Interviewer: The target is a DUF1795 domain-containing protein from Calditrichota: MDYGNALLRRLREEQDKGIYADPRQKLYYVSHQEGEFQFQVRFQEVEKVGIVLDYISIAKEPPIQDVEEINRRLDEQADAVQKRITFLLEDFKLIEMDSQNKRAQLRSYPPYKEEDSRYYYEIVLDEGTRVHFQRYQYSSKQRRYEKVTSQMTVESFTRLINELTDILK

The starting nanobody is: EVQLVESGGGVVQPGGSLRLSCAASGFTFSDYIMYWYRQAAGIERELIASILIFGFADYVDSVKGRFTISRDNSENTMYLQMNSLRAEDTGLYYCAAQDDIRSFSDLYWGQGTLVTVSS

In silico complex, binder last:
């Protein structure tokens, strides 16, 4: 199954309706189930070759209850992200493994730097069955974070979806 | 309308602990980056801790290891656990929420809760 291309078609269909789910931020919202996976995507724009992406969530059903299995999956998944998600502007490193809350945080490294700001992709692995992808800006001048969009090619987007889905299997 | 209400402040002796709460309403709490700031008399508010949407946190050096920020998205509440309190920690503690319009100049603020270390 090519989850990436299936999801991309759904994004284009939603954009063609021309109605923002969040008019203030100009975001389209798509929720799509394909097989055992539930996808949620928020995005500003998708064109022929590029996408302005806000957020991705992928969840594999059913949830896992066994803590030992969750921790094993988180370890394996964090390793897989670092080795396989290598086609974006920046590589990922594991920043924190939070066994208590059953989550792992990975960030792009080194961060992209522009003037007074640093930009990070963030991947959060959650309970062994979910993954979240978004981008942050940290302003050294403001000393604060802000969520920002990610610009990428549709090819990178479909590859990202397919890799993350495979990592969650 | 965004509302942030802090609670849990009080008087405590050095070495003691307090837990602050920030109850949030009027926005989708799980989508917001949240912050704790403090303000001592005669000083500008200073950022002390930040917490991202999925609970990963950053701290300034002066509180690292002593304070723990956390959030419960199901209860729309952020917390600050303060251990090993020092006289220097005395001040008015504010929670703040990042405006999702993507403007670094705009934070929503609570009214603050007073923490006094010493008697």
């Amino acid at each position: 199954m090519d989850y990436g291309n299936a999801l991309l078609r759904r994004l284009r269909e939603e954009q063609d309706k021309g109605i923002y789910a969040d008019p203030r931020q100009k975001l389209y919202y798509v929720s799509h189930q394909e097989g055992e996976f539930q996808f949620q995507v928020r995005f500003q724009e998708v064109e022929k070759v590029g996408i302005v992406l806000d957020y991705i969530s992928i969840a594999k059903e059913p949830p896992i209850q066994d803590v030992e299995e969750i921790n094993r999956r988180l370890d394996e998944q964090a390793d897989a992200v670092q080795k396989r998600i290598t086609f974006l502007l920046e590589d990922f490193k594991l920043i924190e493994m939070d066994s208590q809350n059953k989550r792992a945080q990975l960030r792009s490294y080194p961060p992209y730097k522009e003037e007074d700001s640093r930009y990070y992709y963030e991947i959060v692995l959650d309970e062994g069955t979910r993954v979240h992808f978004q981008r942050y800006q940290y302003s050294s001048k403001q000393r604060r974070y802000e969520k920002v969009t990610s610009q990428m090619t549709v090819e990178s987007f479909t590859r990202l979806i397919n890799e993350l889905t495979d990592i969650l299997k | 309308e965004v509302q942030l209400v802090e609670s849990g402040g009080g008087v405590v002796q050095p070495g003691g602990s307090l837990r602050l709460s920030c109850a949030a309403s009027g926005f989708t709490f799980s989508d917001y980056i949240m912050y704790w700031y403090r303000q001592a008399a005669g000083i500008e508010r200073e950022l002390i801790a930040s917490i991202l949407i999925f609970g990963f946190a950053d701290y300034v050096d002066s509180v690292k290891g002593r304070f723990t920020i956390s959030r419960d998205n199901s209860e729309n509440t952020m917390y600050l656990q303060m251990n090993s309190l020092r006289a220097e920690d005395t001040g008015l503690y504010y929670c703040a929420a990042q405006d999702d319009i993507r403007s670094f100049s705009d934070l929503y603020w609570g009214q603050g809760t007073l923490v006094t270390v010493s008697s």

Designer: All structures and binding changes here are computed, reflecting how a structure prediction model judges each variant's interface.

Interviewer: Numbering sequentially, the first design changes the binder's L to F at position 52, in CDR2. The leucine rests against target Y136 and Y145. What happens?

Designer: The model finds binding more likely, and this becomes the template. F52 keeps both neighbours, and its ring probably fits the tyrosines better. Binder framework residues Y37, E44 and R45 also gain polar contacts with target R143.

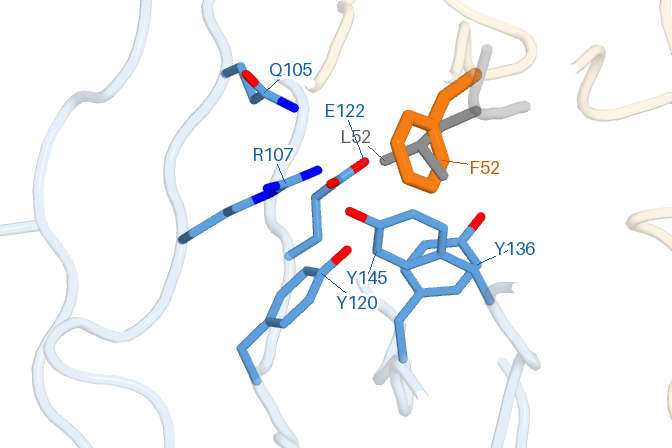
L to F at position 52, old side chain gray and new orange, with target residues including Y136 and Y145 in blue. Dashes in these pictures mark polar contacts in a single prediction; only those that persist from model to model count as bonds in the text.

Interviewer: In CDR3, take R to E at position 102 and S to I at 103. The arginine grazes target D22 and Q25; the serine hydrogen-bonds to Q25 and K147's backbone.

Designer: Predicted binding is far less likely. The model cannot place this binder confidently, so contacts explain nothing, and neither replacement can be blamed alone.

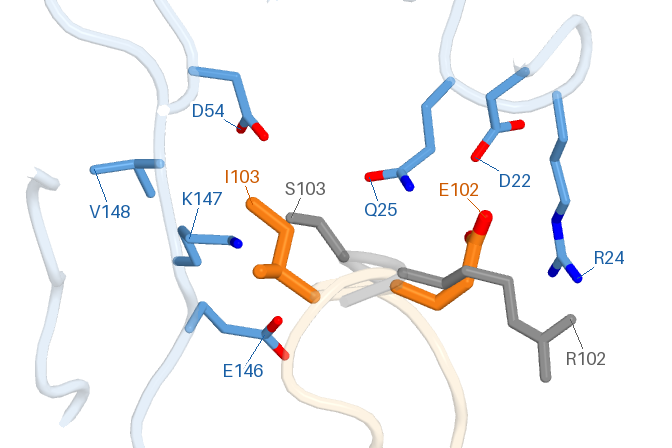
Binder E102 and I103 overlaid on the template's pose, near target D22, Q25 and D54.

Interviewer: What about F to G at position 52 with D to Y at 106? The ring meets target Y136 and Y145, while the aspartate brushes R144.

Designer: That is far less likely to bind, by the model. Neither new residue holds a steady contact, and binder D100 stops packing against target Y136. Removing the ring may leave a gap, though the tyrosine could contribute.

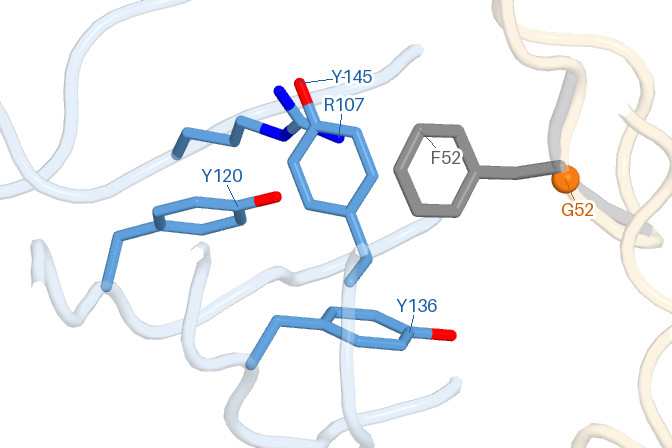
F to G at position 52, with target Y136 and Y145.

Interviewer: And D to I at position 100? This CDR3 aspartate lies against target Y136, hydrogen-bonding to it and, through its own backbone, to K147.

Designer: The modelled chance of binding falls sharply. Isoleucine touches target Y136, E146 and K147 without those hydrogen bonds, suggesting that this spot needs a polar group.

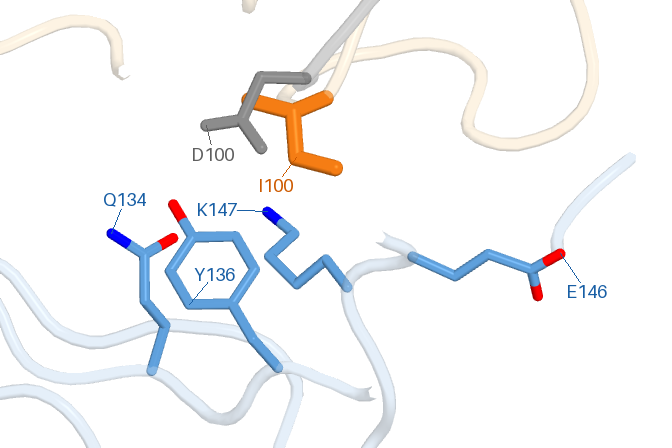
D to I at position 100, with target Y136, E146 and K147.

Interviewer: Next comes S to H at position 103 with L to N at 107. The serine bonds to target Q25 and K147, and the leucine leans on R144.

Designer: Binding is predicted to be less likely. The histidine finds no stable partner, while the asparagine hydrogen-bonds to target R144. The pose shifts, adding CDR1 contacts but losing the framework's bonds to target R143, perhaps a poor exchange.

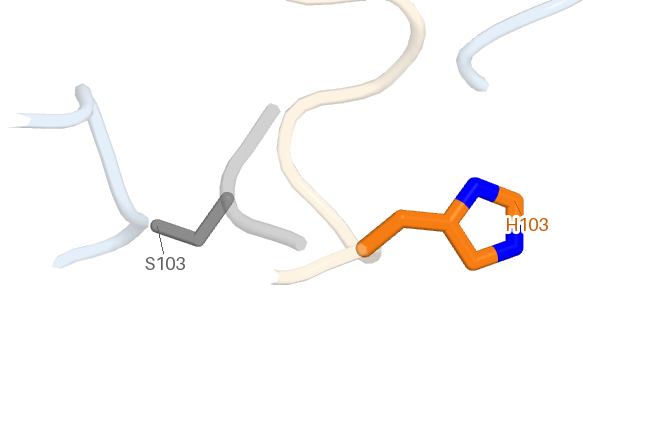
S to H at position 103, with the old binder overlaid on the new pose.

Interviewer: How about I to G at position 101 and S to E at 105? The isoleucine skims target Q25, Y29, R42 and K147; the serine's backbone bonds to R144.

Designer: The prediction hardly moves, so the template stays. Both new residues make only glancing contacts. Binder R102 gains a salt bridge to target D54 and a bond to K147, possibly offsetting the contacts that binder D100 loses.

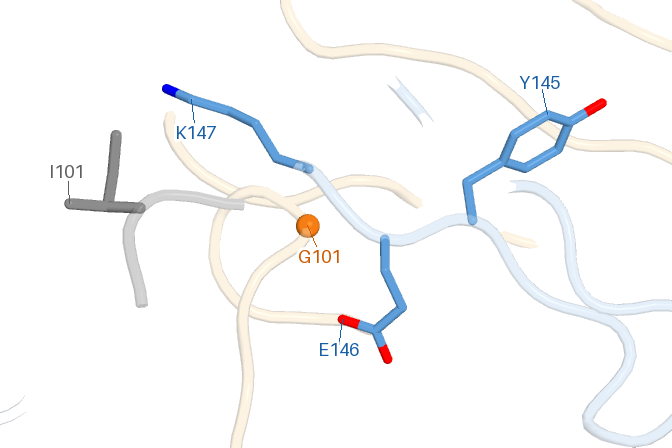
I to G at position 101, old binder overlaid on the new pose, near target E146 and K147.

Interviewer: What of F to R at position 104, whose backbone hydrogen-bonds to target E146?

Designer: It is about as likely to bind, by the model, and is not kept. The arginine has no consistent contact, so the ring seems dispensable here.

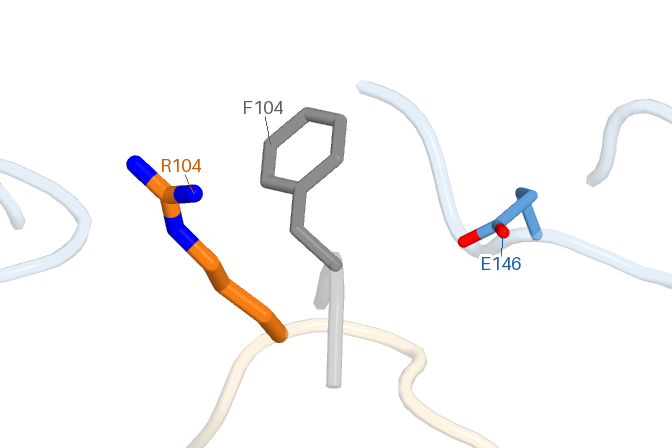
F to R at position 104, with target E146.

Interviewer: Suppose that replacement accompanies F to Y at position 56. This CDR2 ring nestles among target E96, D98, R103, A104, Q105 and V124.

Designer: The model rates binding far less likely and finds no reliable pose. Since the arginine alone is neutral, suspicion falls on the tyrosine.

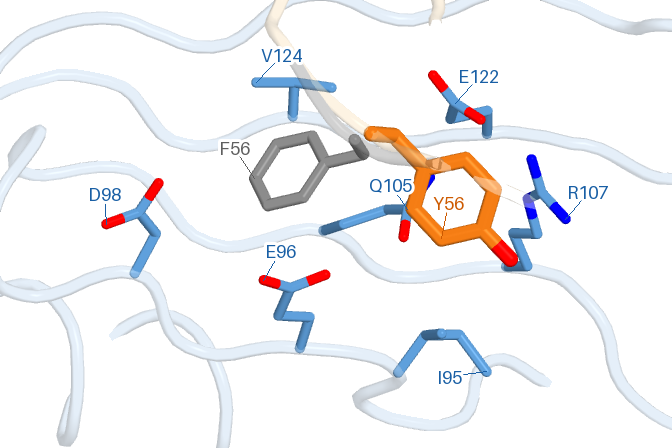
F to Y at position 56, overlaid on the template's pose, near target E96, Q105 and V124.

Interviewer: And D to N at position 100, where the aspartate bonds to target Y136 and K147?

Designer: Predicted binding is essentially unchanged, and the template keeps aspartate. Asparagine preserves the hydrogen bond to target Y136, which isoleucine cannot, so that bond probably matters more than the charge.

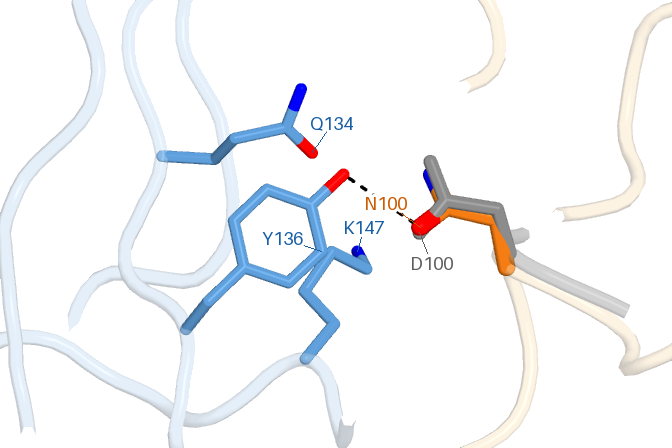
D to N at position 100, with target Q134, Y136 and K147.

Interviewer: Now pair S to I at position 103 with F to R at 104. The old residues hydrogen-bond to target Q25, K147 and E146.

Designer: This design is far more likely to bind, by the model, and becomes the template. The isoleucine keeps the backbone bond to target Q25 and adds packing against L27 and D54. The arginine lies along target E146 and V148, pairing backbones with K147, and binder D106 gains a salt bridge to target R144. As the arginine alone changes little, the isoleucine's nonpolar bulk may seat the loop, possibly with the arginine's help.

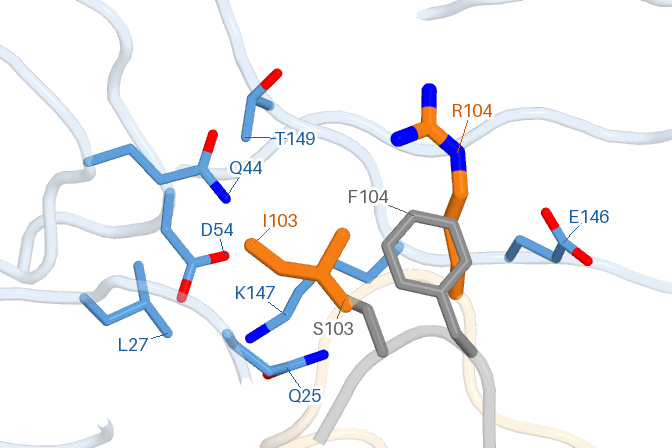
Binder replacements I103 and R104, with target Q25, L27, D54, E146 and K147.

Interviewer: On this template, what does F to L at position 52 do? The ring still sits against target Y136 and Y145.

Designer: It makes binding far less likely in the prediction. Leucine reaches target Y145 but loses Y136, suggesting that the ring is better at spanning both.

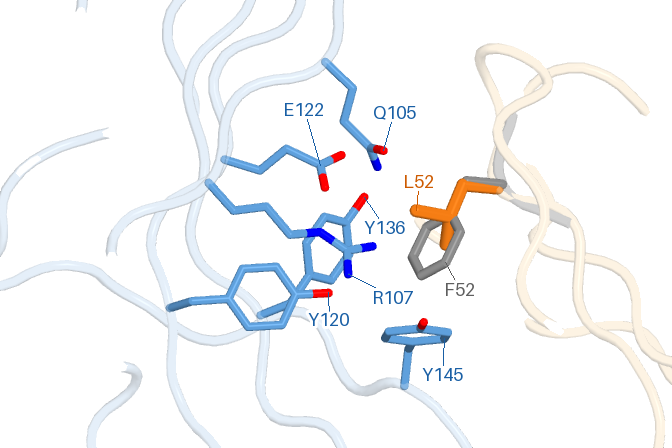
F to L at position 52, with target Y136 and Y145.

Interviewer: Then L to D at position 107, where the leucine rests on target R144?

Designer: The predicted likelihood drops steeply, despite a new salt bridge to that arginine. Binder I103 loses target L27, and binder R104 loses target V148 and the K147 backbone pairing. Leucine's packing may help position the whole loop.

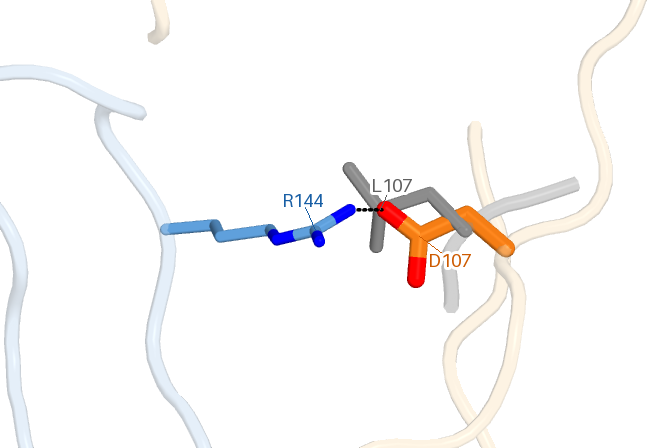
L to D at position 107, with target R144.

Interviewer: What about F to V at position 52, again replacing the ring beside target Y136 and Y145?

Designer: By the model, that is far less likely to bind. Valine makes no lasting target contact; although hydrophobic, it is probably too short.

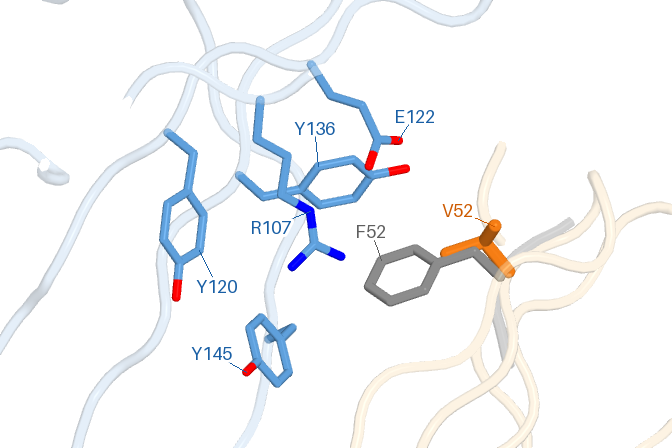
F to V at position 52, with target Y136 and Y145.

Interviewer: Consider R to N at position 102 with I to Y at 103. The arginine forms a salt bridge with target D22, touches Q25 and sits near the similarly charged R24. The isoleucine meets target Q25, L27 and D54.

Designer: Binding comes out less likely in the model. The asparagine hydrogen-bonds to target Q25, and the tyrosine bonds to D54 while leaving L27 for K147, V148 and T149. Binder R104 loses its backbone pairing and binder D106 its salt bridge. The larger ring may displace its neighbours, but the replacements are not separated.

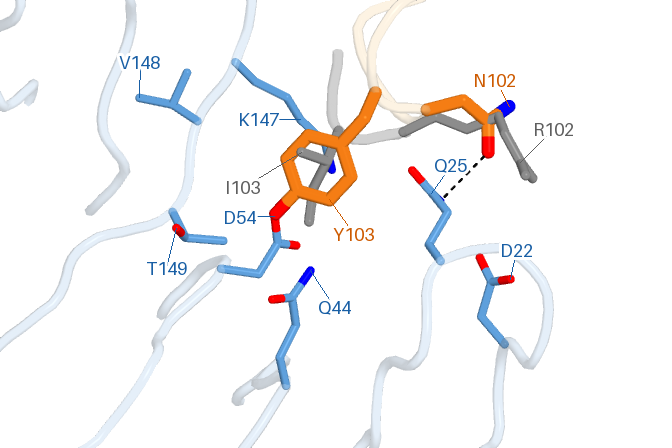
Binder replacements N102 and Y103, with target D22, Q25, D54 and V148.

Interviewer: And F to Y at position 56 alone, in the target patch around E96, Q105 and V124?

Designer: Modelled binding becomes far less likely, with no trustworthy pose to explain why. One possibility is that the site has no room for the added hydroxyl.

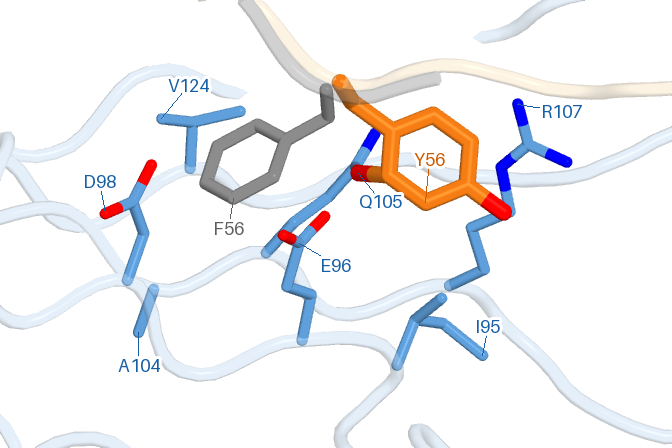
F to Y at position 56, overlaid on the template's pose, near target E96, A104 and V124.

Interviewer: Which design is best overall?

Designer: The one carrying F52, I103 and R104. It has a confident predicted interface and is far more likely to bind than the start, by the model: EVQLVESGGGVVQPGGSLRLSCAASGFTFSDYIMYWYRQAAGIERELIASIFIFGFADYVDSVKGRFTISRDNSENTMYLQMNSLRAEDTGLYYCAAQDDIRIRSDLYWGQGTLVTVSS

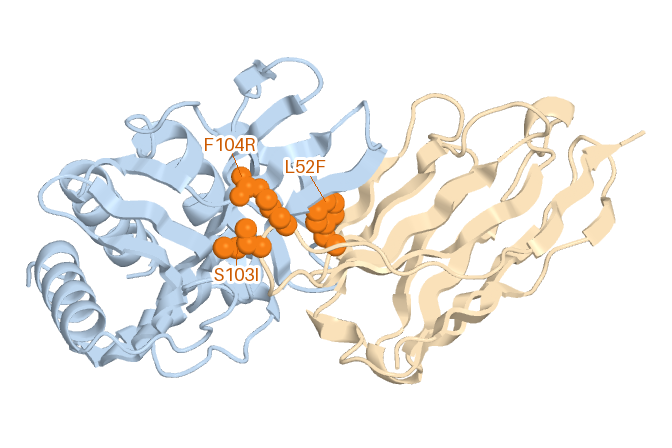
The final complex, target pale blue and binder pale orange, with changed side chains as orange spheres.

Interviewer: So what does this target want from a binder?

Designer: In CDR2, the predictions favor phenylalanine at 52, against target Y136 and Y145, and at 56, beside target Q105 and V124. In CDR3 they favor aspartate or asparagine at 100 to hydrogen-bond with target Y136, isoleucine at 103 against target L27 together with arginine at 104, and leucine at 107 on target R144. Binder F54 and the framework contacts with target R143 also support the modelled interface, though those positions are never varied.

The predictions argue against smaller side chains at 52, tyrosine at 56, isoleucine at 100 and aspartate at 107, even though that aspartate adds a salt bridge.